# Reading a designed interface on UPF0235 protein GX267_09580, one mutation at a time

The target is UPF0235 protein GX267_09580 from *Fibrobacter* sp.

Target sequence: MKNCSIEIRLKPRAKKDQIQLSEDGTLEVSVTSPPVDNKANQHLIKLLADKLDLPKRSLEIIRGEHCRNKVISVEGLSGDEIIQRLKQ

Starting binder sequence: SIPLEELIEGIRDSIEYALEGDPYALEILGALIRPAEEILRRERRRISRRDIRALRRLIREARREAPKKTPEAVKRLIEIFSEILRILRRVARQ

Predicted structure:
């Protein structure tokens, strides 16, 4: 019913986990995990799921598995709801 | 199966990580081998016979280098994927 895609830029090997909206509207997600696809990608999904108060299964990387720029599908929230939770 | 343009972006990003001295450079670059093989099979009609031979040779060499786990192998993998990137960018512009 509610399904939304969000674009993010992943920053692996960061000093701390962090989710930030840049001035240009880009969602930057920092994770401490190394940029090995499985580790950083798994960490990304967990961090976003926790922030959005969703189960991990509701999130899926649908584009950019090997890229810094990724598209993630989110089941269960509208785009507006996602933005509101990320700002909290 | 990933789009050609997505693989191109992934190769570029992975080379950048490796050039920055990431300690996982071999694993990062090595993870591109299978996607590159898939693109080669899928996009053959868009690729000249000469470039197909070059890509096959480069992928084979990448498979030999990835297990070596040495700084020299990282340097070689960067060179290999830089050439693959150049070829795939040419294919994408067609």
């Amino acid at each position: 019913m509610k399904n939304c895609s969000i674009e993010i830029r992943l920053k692996p090997r960061a000093k701390k986990d962090q989710i930030q909206l840049s001035e240009d509207g880009t969602l930057e997600v920092s994770v401490t995990s190394p940029p090995v696809d499985n580790k950083a990608n798994q960490h990304l999904i967990k961090l976003l799921a926790d922030k959005l108060d969703l189960p991990k299964r509701s999130l899926e990387i649908i584009r950019g598995e090997h890229c810094r720029n990724k598209v993630i599908s989110v089941e269960g929230l509208s785009g507006d709801e996602i933005i509101q939770r990320l700002k909290q | 199966s990933i789009p050609l343009e997505e693989l191109i972006e992934g190769i570029r990003d992975s080379i950048e990580y490796a050039l920055e001295g990431d300690p996982y450079a071999l694993e990062i670059l090595g993870a591109l081998i299978r996607p590159a093989e898939e693109i080669l099979r899928r996009e053959r009609r868009r690729i000249s016979r000469r470039d197909i031979r070059a890509l096959r040779r480069l992928i084979r060499e990448a498979r030999r280098e990835a297990p070596k786990k040495t700084p020299e192998a990282v340097k070689r993998l960067i060179e290999i994927f830089s050439e693959i990137l150049r070829i795939l960018r040419r294919v994408a512009r067609q």

Every structure and every outcome below is computed, and none rests on a measured affinity.

## Asp13→Asn with Ala31→Asp

If Asp13→Asn and Ala31→Asp went into the binder together, would the complex with the target be more or less stable? The template, meaning the best design so far, is here the starting design. Its Asp13, on helix 1, packs against target Arg68 and hydrogen-bonds to that residue's backbone. Ala31, on helix 2, only grazes target His66.

Far less stable, by prediction, so the template stays. The model finds no placement of this mutant it can trust, so there are no new contacts to read. Asparagine is polar but uncharged, and losing a negative charge beside Arg68 probably hurts. The pair cannot be separated, though, and Asp31 may share the blame.

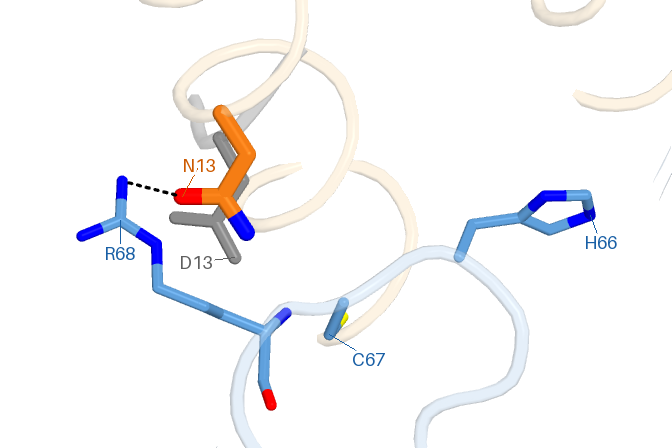
Binder mutation Asp13→Asn near target His66, Cys67 and Arg68, with the old side chain gray, the new one orange and the target's residues blue. Throughout, dashed lines are the polar contacts of just the one model drawn; the discussion ignores those that don't recur across predictions.

## Pro35→Gln

Relative to the template, would Pro35→Gln be expected to raise or lower binding to the target? This is the binder's own Pro35, on helix 2, and it makes only slight contact with target His66.

Lower it, and by a lot, according to the model. The template is unchanged. The mutant has no reliable predicted pose, and so small a contact does not explain so large a drop.

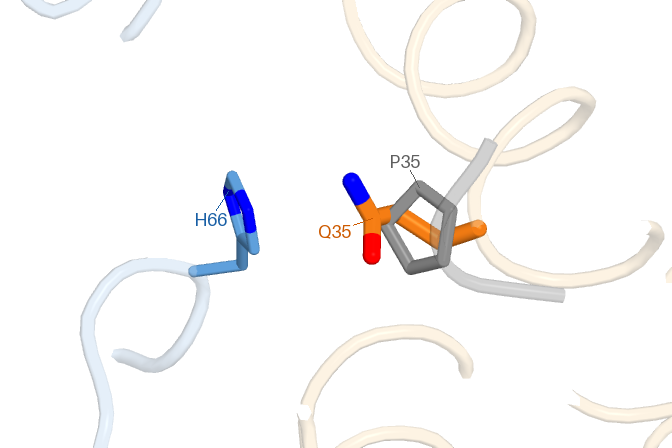
Binder mutation Pro35→Gln beside target His66.

## Glu6→Met

Assuming the Glu6→Met mutant were built, would it beat the template at binding the target? Glu6 sits on helix 1, packs against target Arg63 and Gly64, and hydrogen-bonds to the backbone of target Gly64 and Glu65.

Probably not; it is predicted to fall far short, and the template stands. The model cannot place the mutant with confidence. Methionine is similar in length but uncharged and a poor hydrogen-bonding partner, so it likely cannot replace what Glu6 does here.

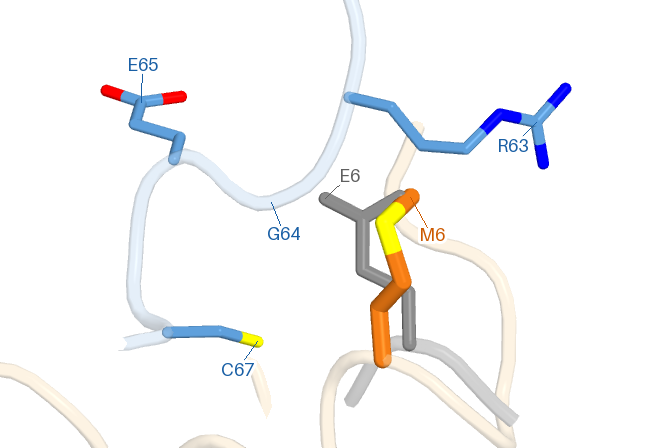
Binder mutation Glu6→Met near target Arg63, Gly64, Glu65 and Cys67.

## Glu20→Leu

If Glu20→Leu went into the binder, would the complex with the target be more or less stable? Glu20 lies near the end of helix 1, where it lightly touches target Arg68.

Less stable, the prediction says, and the template is kept. Leu20 holds no lasting contact with the target. The likely cost is a negative charge near a positive arginine, exchanged for a greasy side chain that finds nothing to pack on.

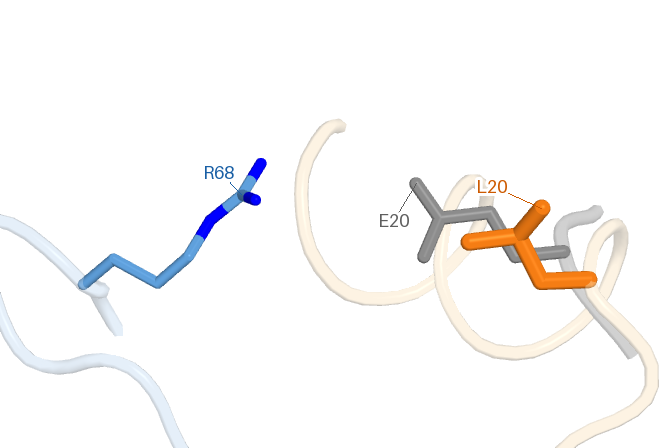
Binder mutation Glu20→Leu near target Arg68.

## Glu16→Asp with Leu26→His

Relative to the template, would Glu16→Asp and Leu26→His together be expected to raise or lower binding to the target? Glu16, on helix 1, forms a salt bridge with target Arg68. Leu26, on helix 2, has no steady contact with the target.

Raise it, most likely, and this mutant becomes the new template. Asp16 keeps the salt bridge with Arg68, as expected when one acid replaces another, and His26 still touches nothing steadily. The contacts therefore don't explain the gain, nor show which mutation brings it.

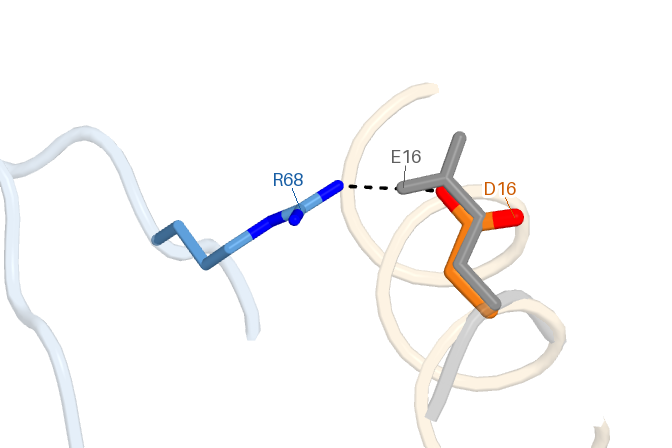
Binder mutation Glu16→Asp beside target Arg68.

## Glu9→Met with Gly10→Met

Assuming a mutant with both Glu9→Met and Gly10→Met were built, would it beat the template at binding the target? Glu9, on helix 1, packs on target Cys67, hydrogen-bonds to target Asn69 and forms a salt bridge with target Arg63. Its neighbor Gly10 lightly touches target His66 and Cys67.

Probably not; a large loss is predicted, and the template remains. No dependable pose emerges. Met9 gives up the charge that pairs with Arg63, while Met10 puts a bulky side chain where there was almost none. Either could be at fault.

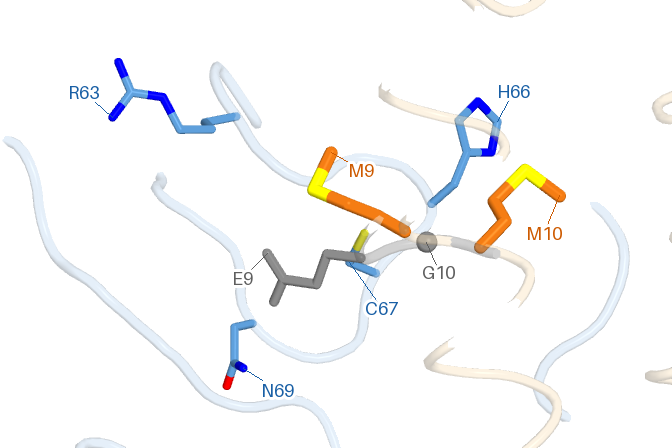
Binder mutations Glu9→Met and Gly10→Met near target Arg63, His66, Cys67 and Asn69.

## Asp22→Glu

If Asp22→Glu went into the binder, would the complex with the target be more or less stable? Asp22 is in the loop after helix 1. It forms a salt bridge with target Arg13 and packs on the target's Pro35.

More stable, by prediction, and the mutant is the new template. Glu22 keeps both the salt bridge and the proline contact, and now also packs along Arg13. The charge is the same but the side chain is longer, which probably lets it cover more of this patch.

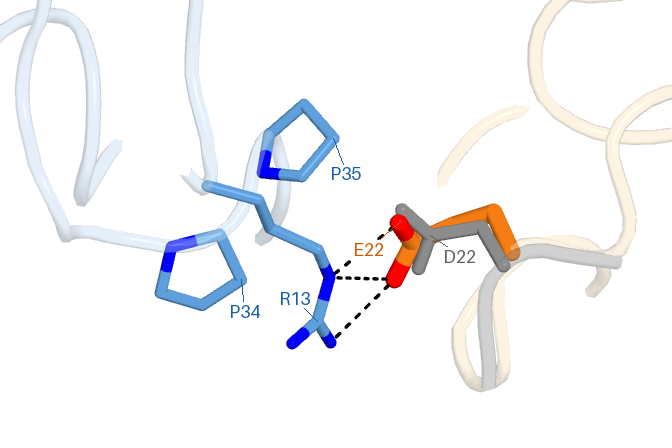
Binder mutation Asp22→Glu near target Arg13, Pro34 and Pro35.

## Asp13→Leu

Relative to the template, would Asp13→Leu be expected to raise or lower binding to the target? Asp13 still packs on target Arg68 and hydrogen-bonds to its backbone.

Lower it sharply, the model suggests, so the template does not change. The mutant's pose is too uncertain to interpret. Leucine has neither charge nor hydrogen-bonding ability in its side chain, a likely reason it fails next to Arg68. This time the mutation stands alone, so the loss belongs to position 13.

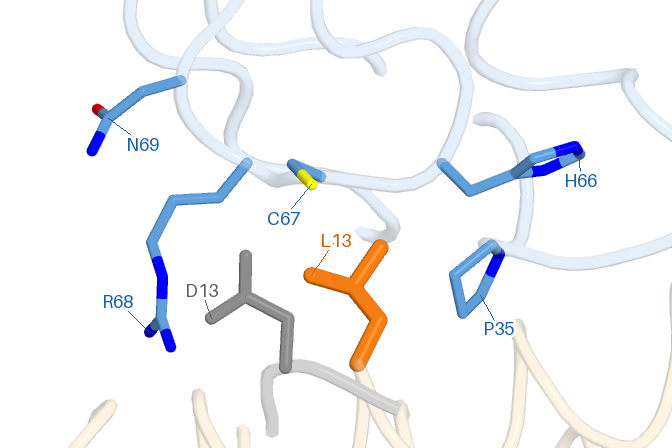
Binder mutation Asp13→Leu near target Pro35, His66, Cys67, Arg68 and Asn69.

## Glu9→Leu

Assuming the Glu9→Leu mutant were built, would it beat the template at binding the target? In this template Glu9 packs on target Cys67, hydrogen-bonds to Asn69 and pairs with Arg63.

Probably not; it is expected to trail badly, and the template stays. Leu9 keeps only a faint touch on Cys67, and the whole binder shifts. Glu6 loses its packing on target Gly64, and Tyr17 loses target Pro12 and Pro35. New contacts to target Arg13 and Asp37 don't appear to compensate. An uncharged side chain seems a poor match for this polar spot.

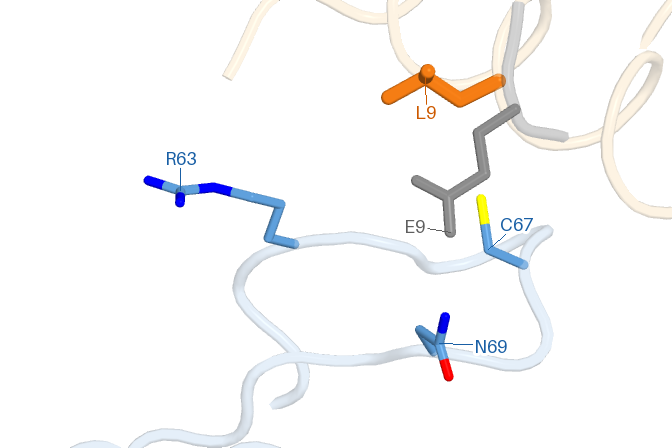
Binder mutation Glu9→Leu near target Arg63, Cys67 and Asn69.

## Asp13→Trp with Glu22→Arg

If Asp13→Trp and Glu22→Arg went into the binder together, would the complex with the target be more or less stable? Asp13 holds target Arg68 by packing and a backbone hydrogen bond. Glu22 packs on target Arg13 and Pro35 and forms a salt bridge with Arg13.

Much less stable, as modelled, and the template is retained. Again no pose can be relied on. Trp13 removes an acid near Arg68, and Arg22 would set positive charge against positive Arg13. Both changes look unfavorable, but their shares can't be told apart.

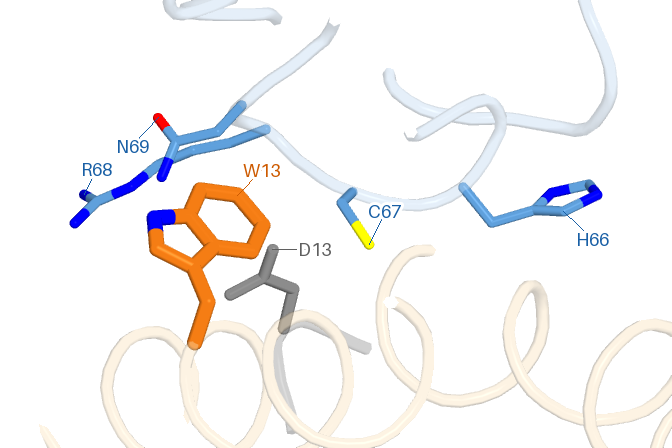
Binder mutation Asp13→Trp near target His66, Cys67, Arg68 and Asn69.

## Pro23→Lys

Relative to the template, would Pro23→Lys be expected to raise or lower binding to the target? Pro23, in the loop after helix 1, brushes target Arg13.

Neither; predicted binding is about unchanged, and the template is kept. Lys23 brushes Arg13 just as lightly. With so little contact before or after, the position probably has little influence, even on a change of charge.

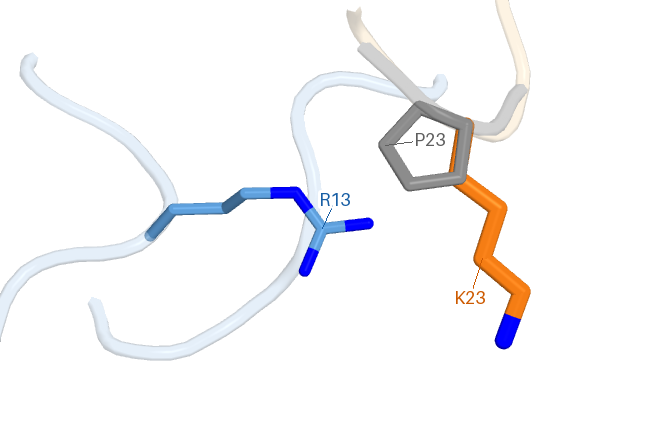
Binder mutation Pro23→Lys near target Arg13.

## Glu27→Lys

Assuming the Glu27→Lys mutant were built, would it beat the template at binding the target? Glu27, on helix 2, packs on target Val36 but lies close to target Asp37, which is also negative.

Most likely, yes, by the model's reckoning, and it becomes the new template. Lys27 still packs on Val36 and now forms a salt bridge with Asp37. Turning a repulsion into an attraction is the probable reason.

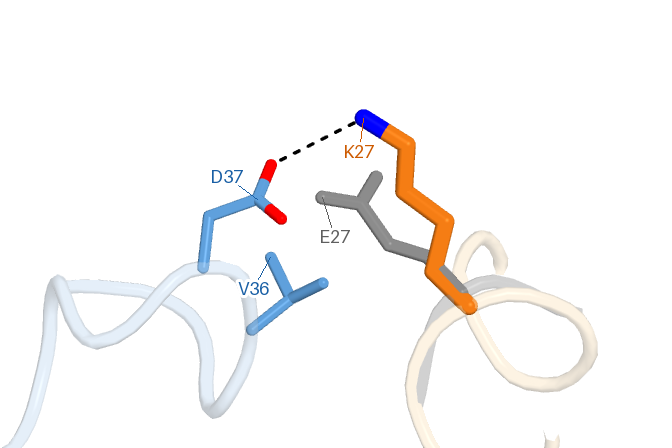
Binder mutation Glu27→Lys near target Val36 and Asp37.

## Glu20→Trp with Pro35→Asn

If Glu20→Trp and Pro35→Asn went into the binder together, would the complex with the target be more or less stable? Glu20 now forms a salt bridge with target Arg68, while the binder's Pro35 just touches target His66.

About equally stable, the prediction says, so the template stays. Trp20 packs on Arg68, Asn35 hydrogen-bonds to His66, and Asp13 and Asp16 take up salt bridges with Arg68. A flat aromatic ring can sit well against arginine, which may offset the lost charge, though the two mutations could also be cancelling each other.

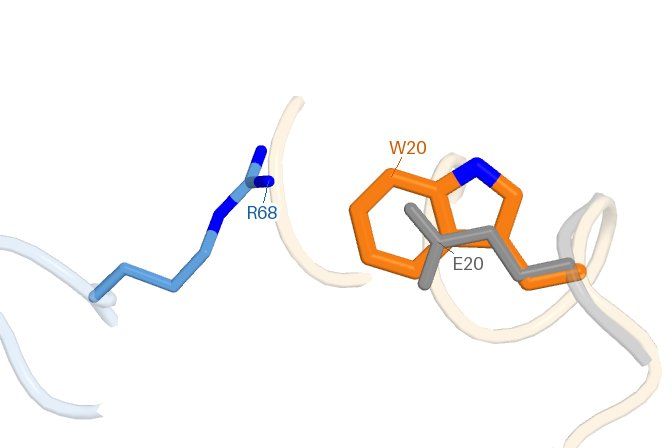
Binder mutation Glu20→Trp near target Arg68.

## Glu9→Leu, in the Lys27 template

Relative to the template, which now carries Lys27, would Glu9→Leu be expected to raise or lower binding to the target? Glu9 here packs on target Cys67 and hydrogen-bonds to Asn69.

Lower it, most likely, and the template holds. Leu9 barely reaches Cys67 and loses the hydrogen bond to Asn69, which a leucine side chain cannot make. That loss is the likely reason.

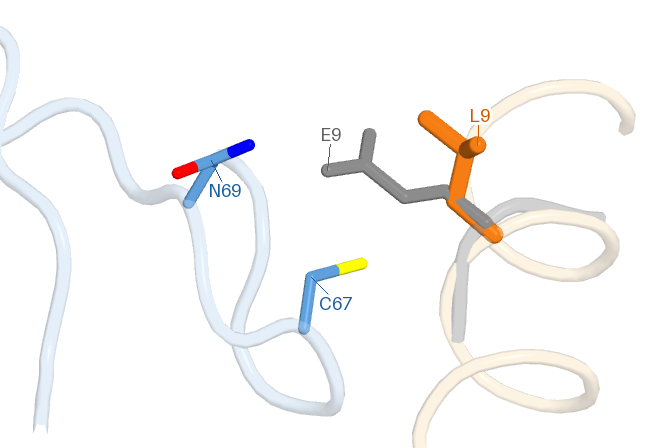
Binder mutation Glu9→Leu near target Cys67 and Asn69.

## Leu32→Phe

Assuming the Leu32→Phe mutant were built, would it beat the template at binding the target? Leu32, on helix 2, packs on target His66.

Probably not; it is predicted to fall short, and the template remains. Phe32 still packs on His66. Elsewhere, Glu6 loses Gly64 and Glu20 loses its salt bridge with Arg68, yet Glu9, Asp13 and Asp16 gain salt bridges with target arginines. That mixed picture doesn't explain the loss; the larger ring may simply fit less well.

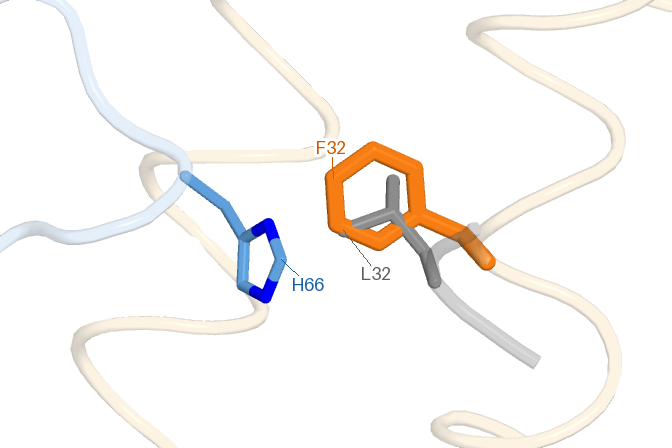
Binder mutation Leu32→Phe near target His66.

## Glu22→Asp

If Glu22→Asp went into the binder, would the complex with the target be more or less stable? Glu22 packs on target Arg13 and Pro35 and forms a salt bridge with Arg13.

Less stable, by prediction, and the template is kept. Asp22 holds on to Arg13, salt bridge included, but no longer packs on Pro35. The shorter side chain probably covers less of the patch.

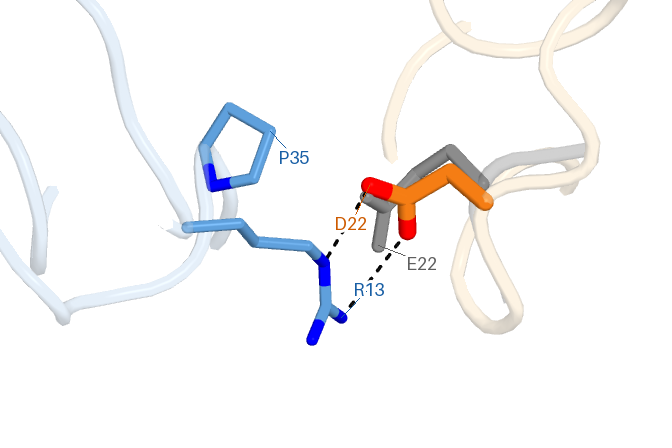
Binder mutation Glu22→Asp near target Arg13 and Pro35.

## Glu9→Tyr with Tyr24→Phe

Relative to the template, would Glu9→Tyr and Tyr24→Phe together be expected to raise or lower binding to the target? Glu9 packs on target Cys67 and hydrogen-bonds to Asn69. Tyr24, in the loop, packs on target Val36.

Lower it by a wide margin, the model predicts, so the template stands. Tyr9 only skims Cys67 and loses Asn69, while Phe24 packs on both Arg13 and Val36. The visible loss is at position 9, where an acid gives way to an uncharged ring, but the pair isn't separated.

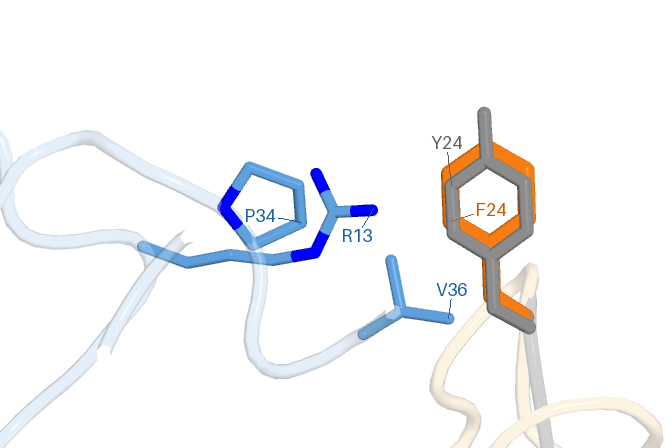
Binder mutation Tyr24→Phe near target Arg13, Pro34 and Val36.

## Glu22→Gln

Assuming the Glu22→Gln mutant were built, would it beat the template at binding the target? Glu22 still pairs with target Arg13 and packs on it and on Pro35.

Probably not; it is predicted to end up far behind, and the template is unchanged. Gln22 scarcely meets Arg13 or Pro35, and a new salt bridge from Asp16 to Arg68 doesn't make up for it. Glutamine is nearly the same size as glutamate, so the missing charge is the likely culprit.

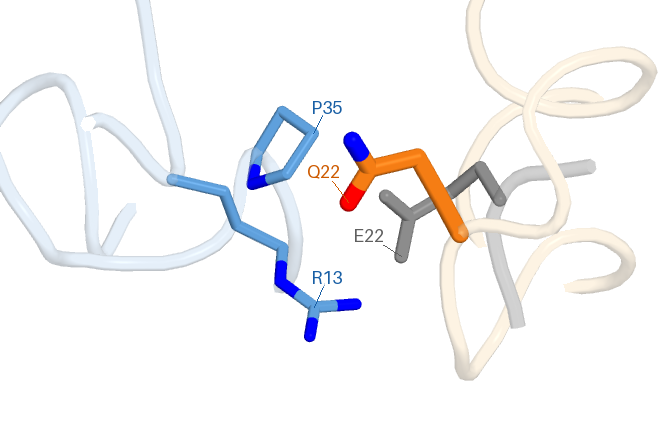
Binder mutation Glu22→Gln near target Arg13 and Pro35.

## Pro3→Ser

If Pro3→Ser went into the binder, would the complex with the target be more or less stable? Pro3, in the loop before helix 1, lightly touches target Arg63.

About equally stable, as computed, and the template stays. Ser3 has no steady contact, while Glu9 gains a salt bridge with Arg63. So slight a contact is probably little to lose.

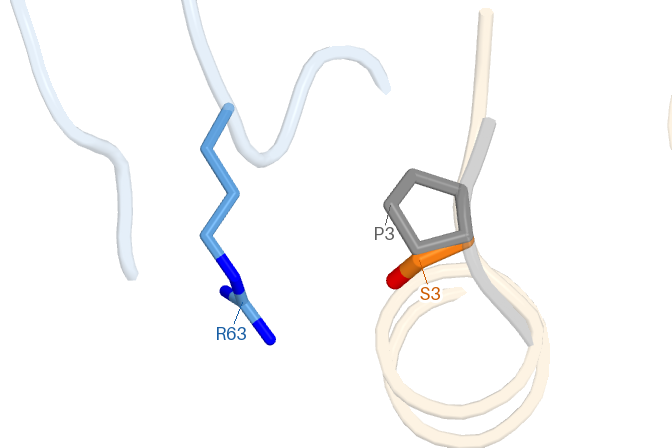
Binder mutation Pro3→Ser near target Arg63.

## The best design

The best design is the Lys27 template, which carries Glu16→Asp, Leu26→His, Asp22→Glu and Glu27→Lys. It is predicted to bind far better than the starting design.

Final binder sequence: SIPLEELIEGIRDSIDYALEGEPYAHKILGALIRPAEEILRRERRRISRRDIRALRRLIREARREAPKKTPEAVKRLIEIFSEILRILRRVARQ

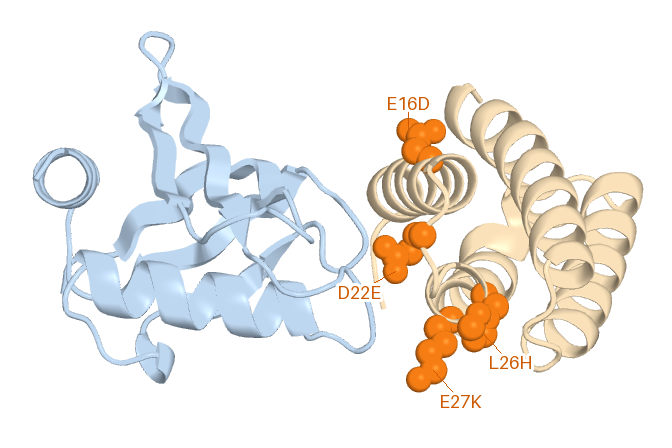
The whole final complex, with the target pale blue, the binder pale orange and the side chains that differ from the start shown as orange spheres.

## What this target wants from a binder

The predictions favor a binder whose charges answer the target's. Along helix 1, acids face target Arg63 and Arg68 and the polar groups around them. Position 6 wants glutamate, and the one replacement tried, methionine, fails. Position 9 also wants glutamate: leucine loses in two templates, and methionine and tyrosine lose in company with other mutations. Position 13 wants aspartate, with leucine the clean test and asparagine and tryptophan failing in pairs. At position 20 glutamate suits better than leucine, and tryptophan may be tolerated.

In the loop, position 22 wants both negative charge and length. Aspartate is too short to do as well, and glutamine lacks the charge. On helix 2, position 27 favors lysine, which can pack on target Val36 and pair with Asp37. Position 32 prefers leucine to phenylalanine against His66.

Tyr17, Tyr24 and Ile28 supply packing on the target's prolines and Val36, but no mutation tests them alone. Positions 3 and 23 appear forgiving. The binder's Pro35 is best left alone, since glutamine there is costly for reasons the contacts don't reveal, and asparagine is tried only alongside another change. The benefit of Asp16 and His26 is likewise known only for the pair.

Above all, the predictions advise against putting greasy side chains in place of the acids at 6, 9 and 13, removing the charge at 22, or placing a negative charge near target Asp37.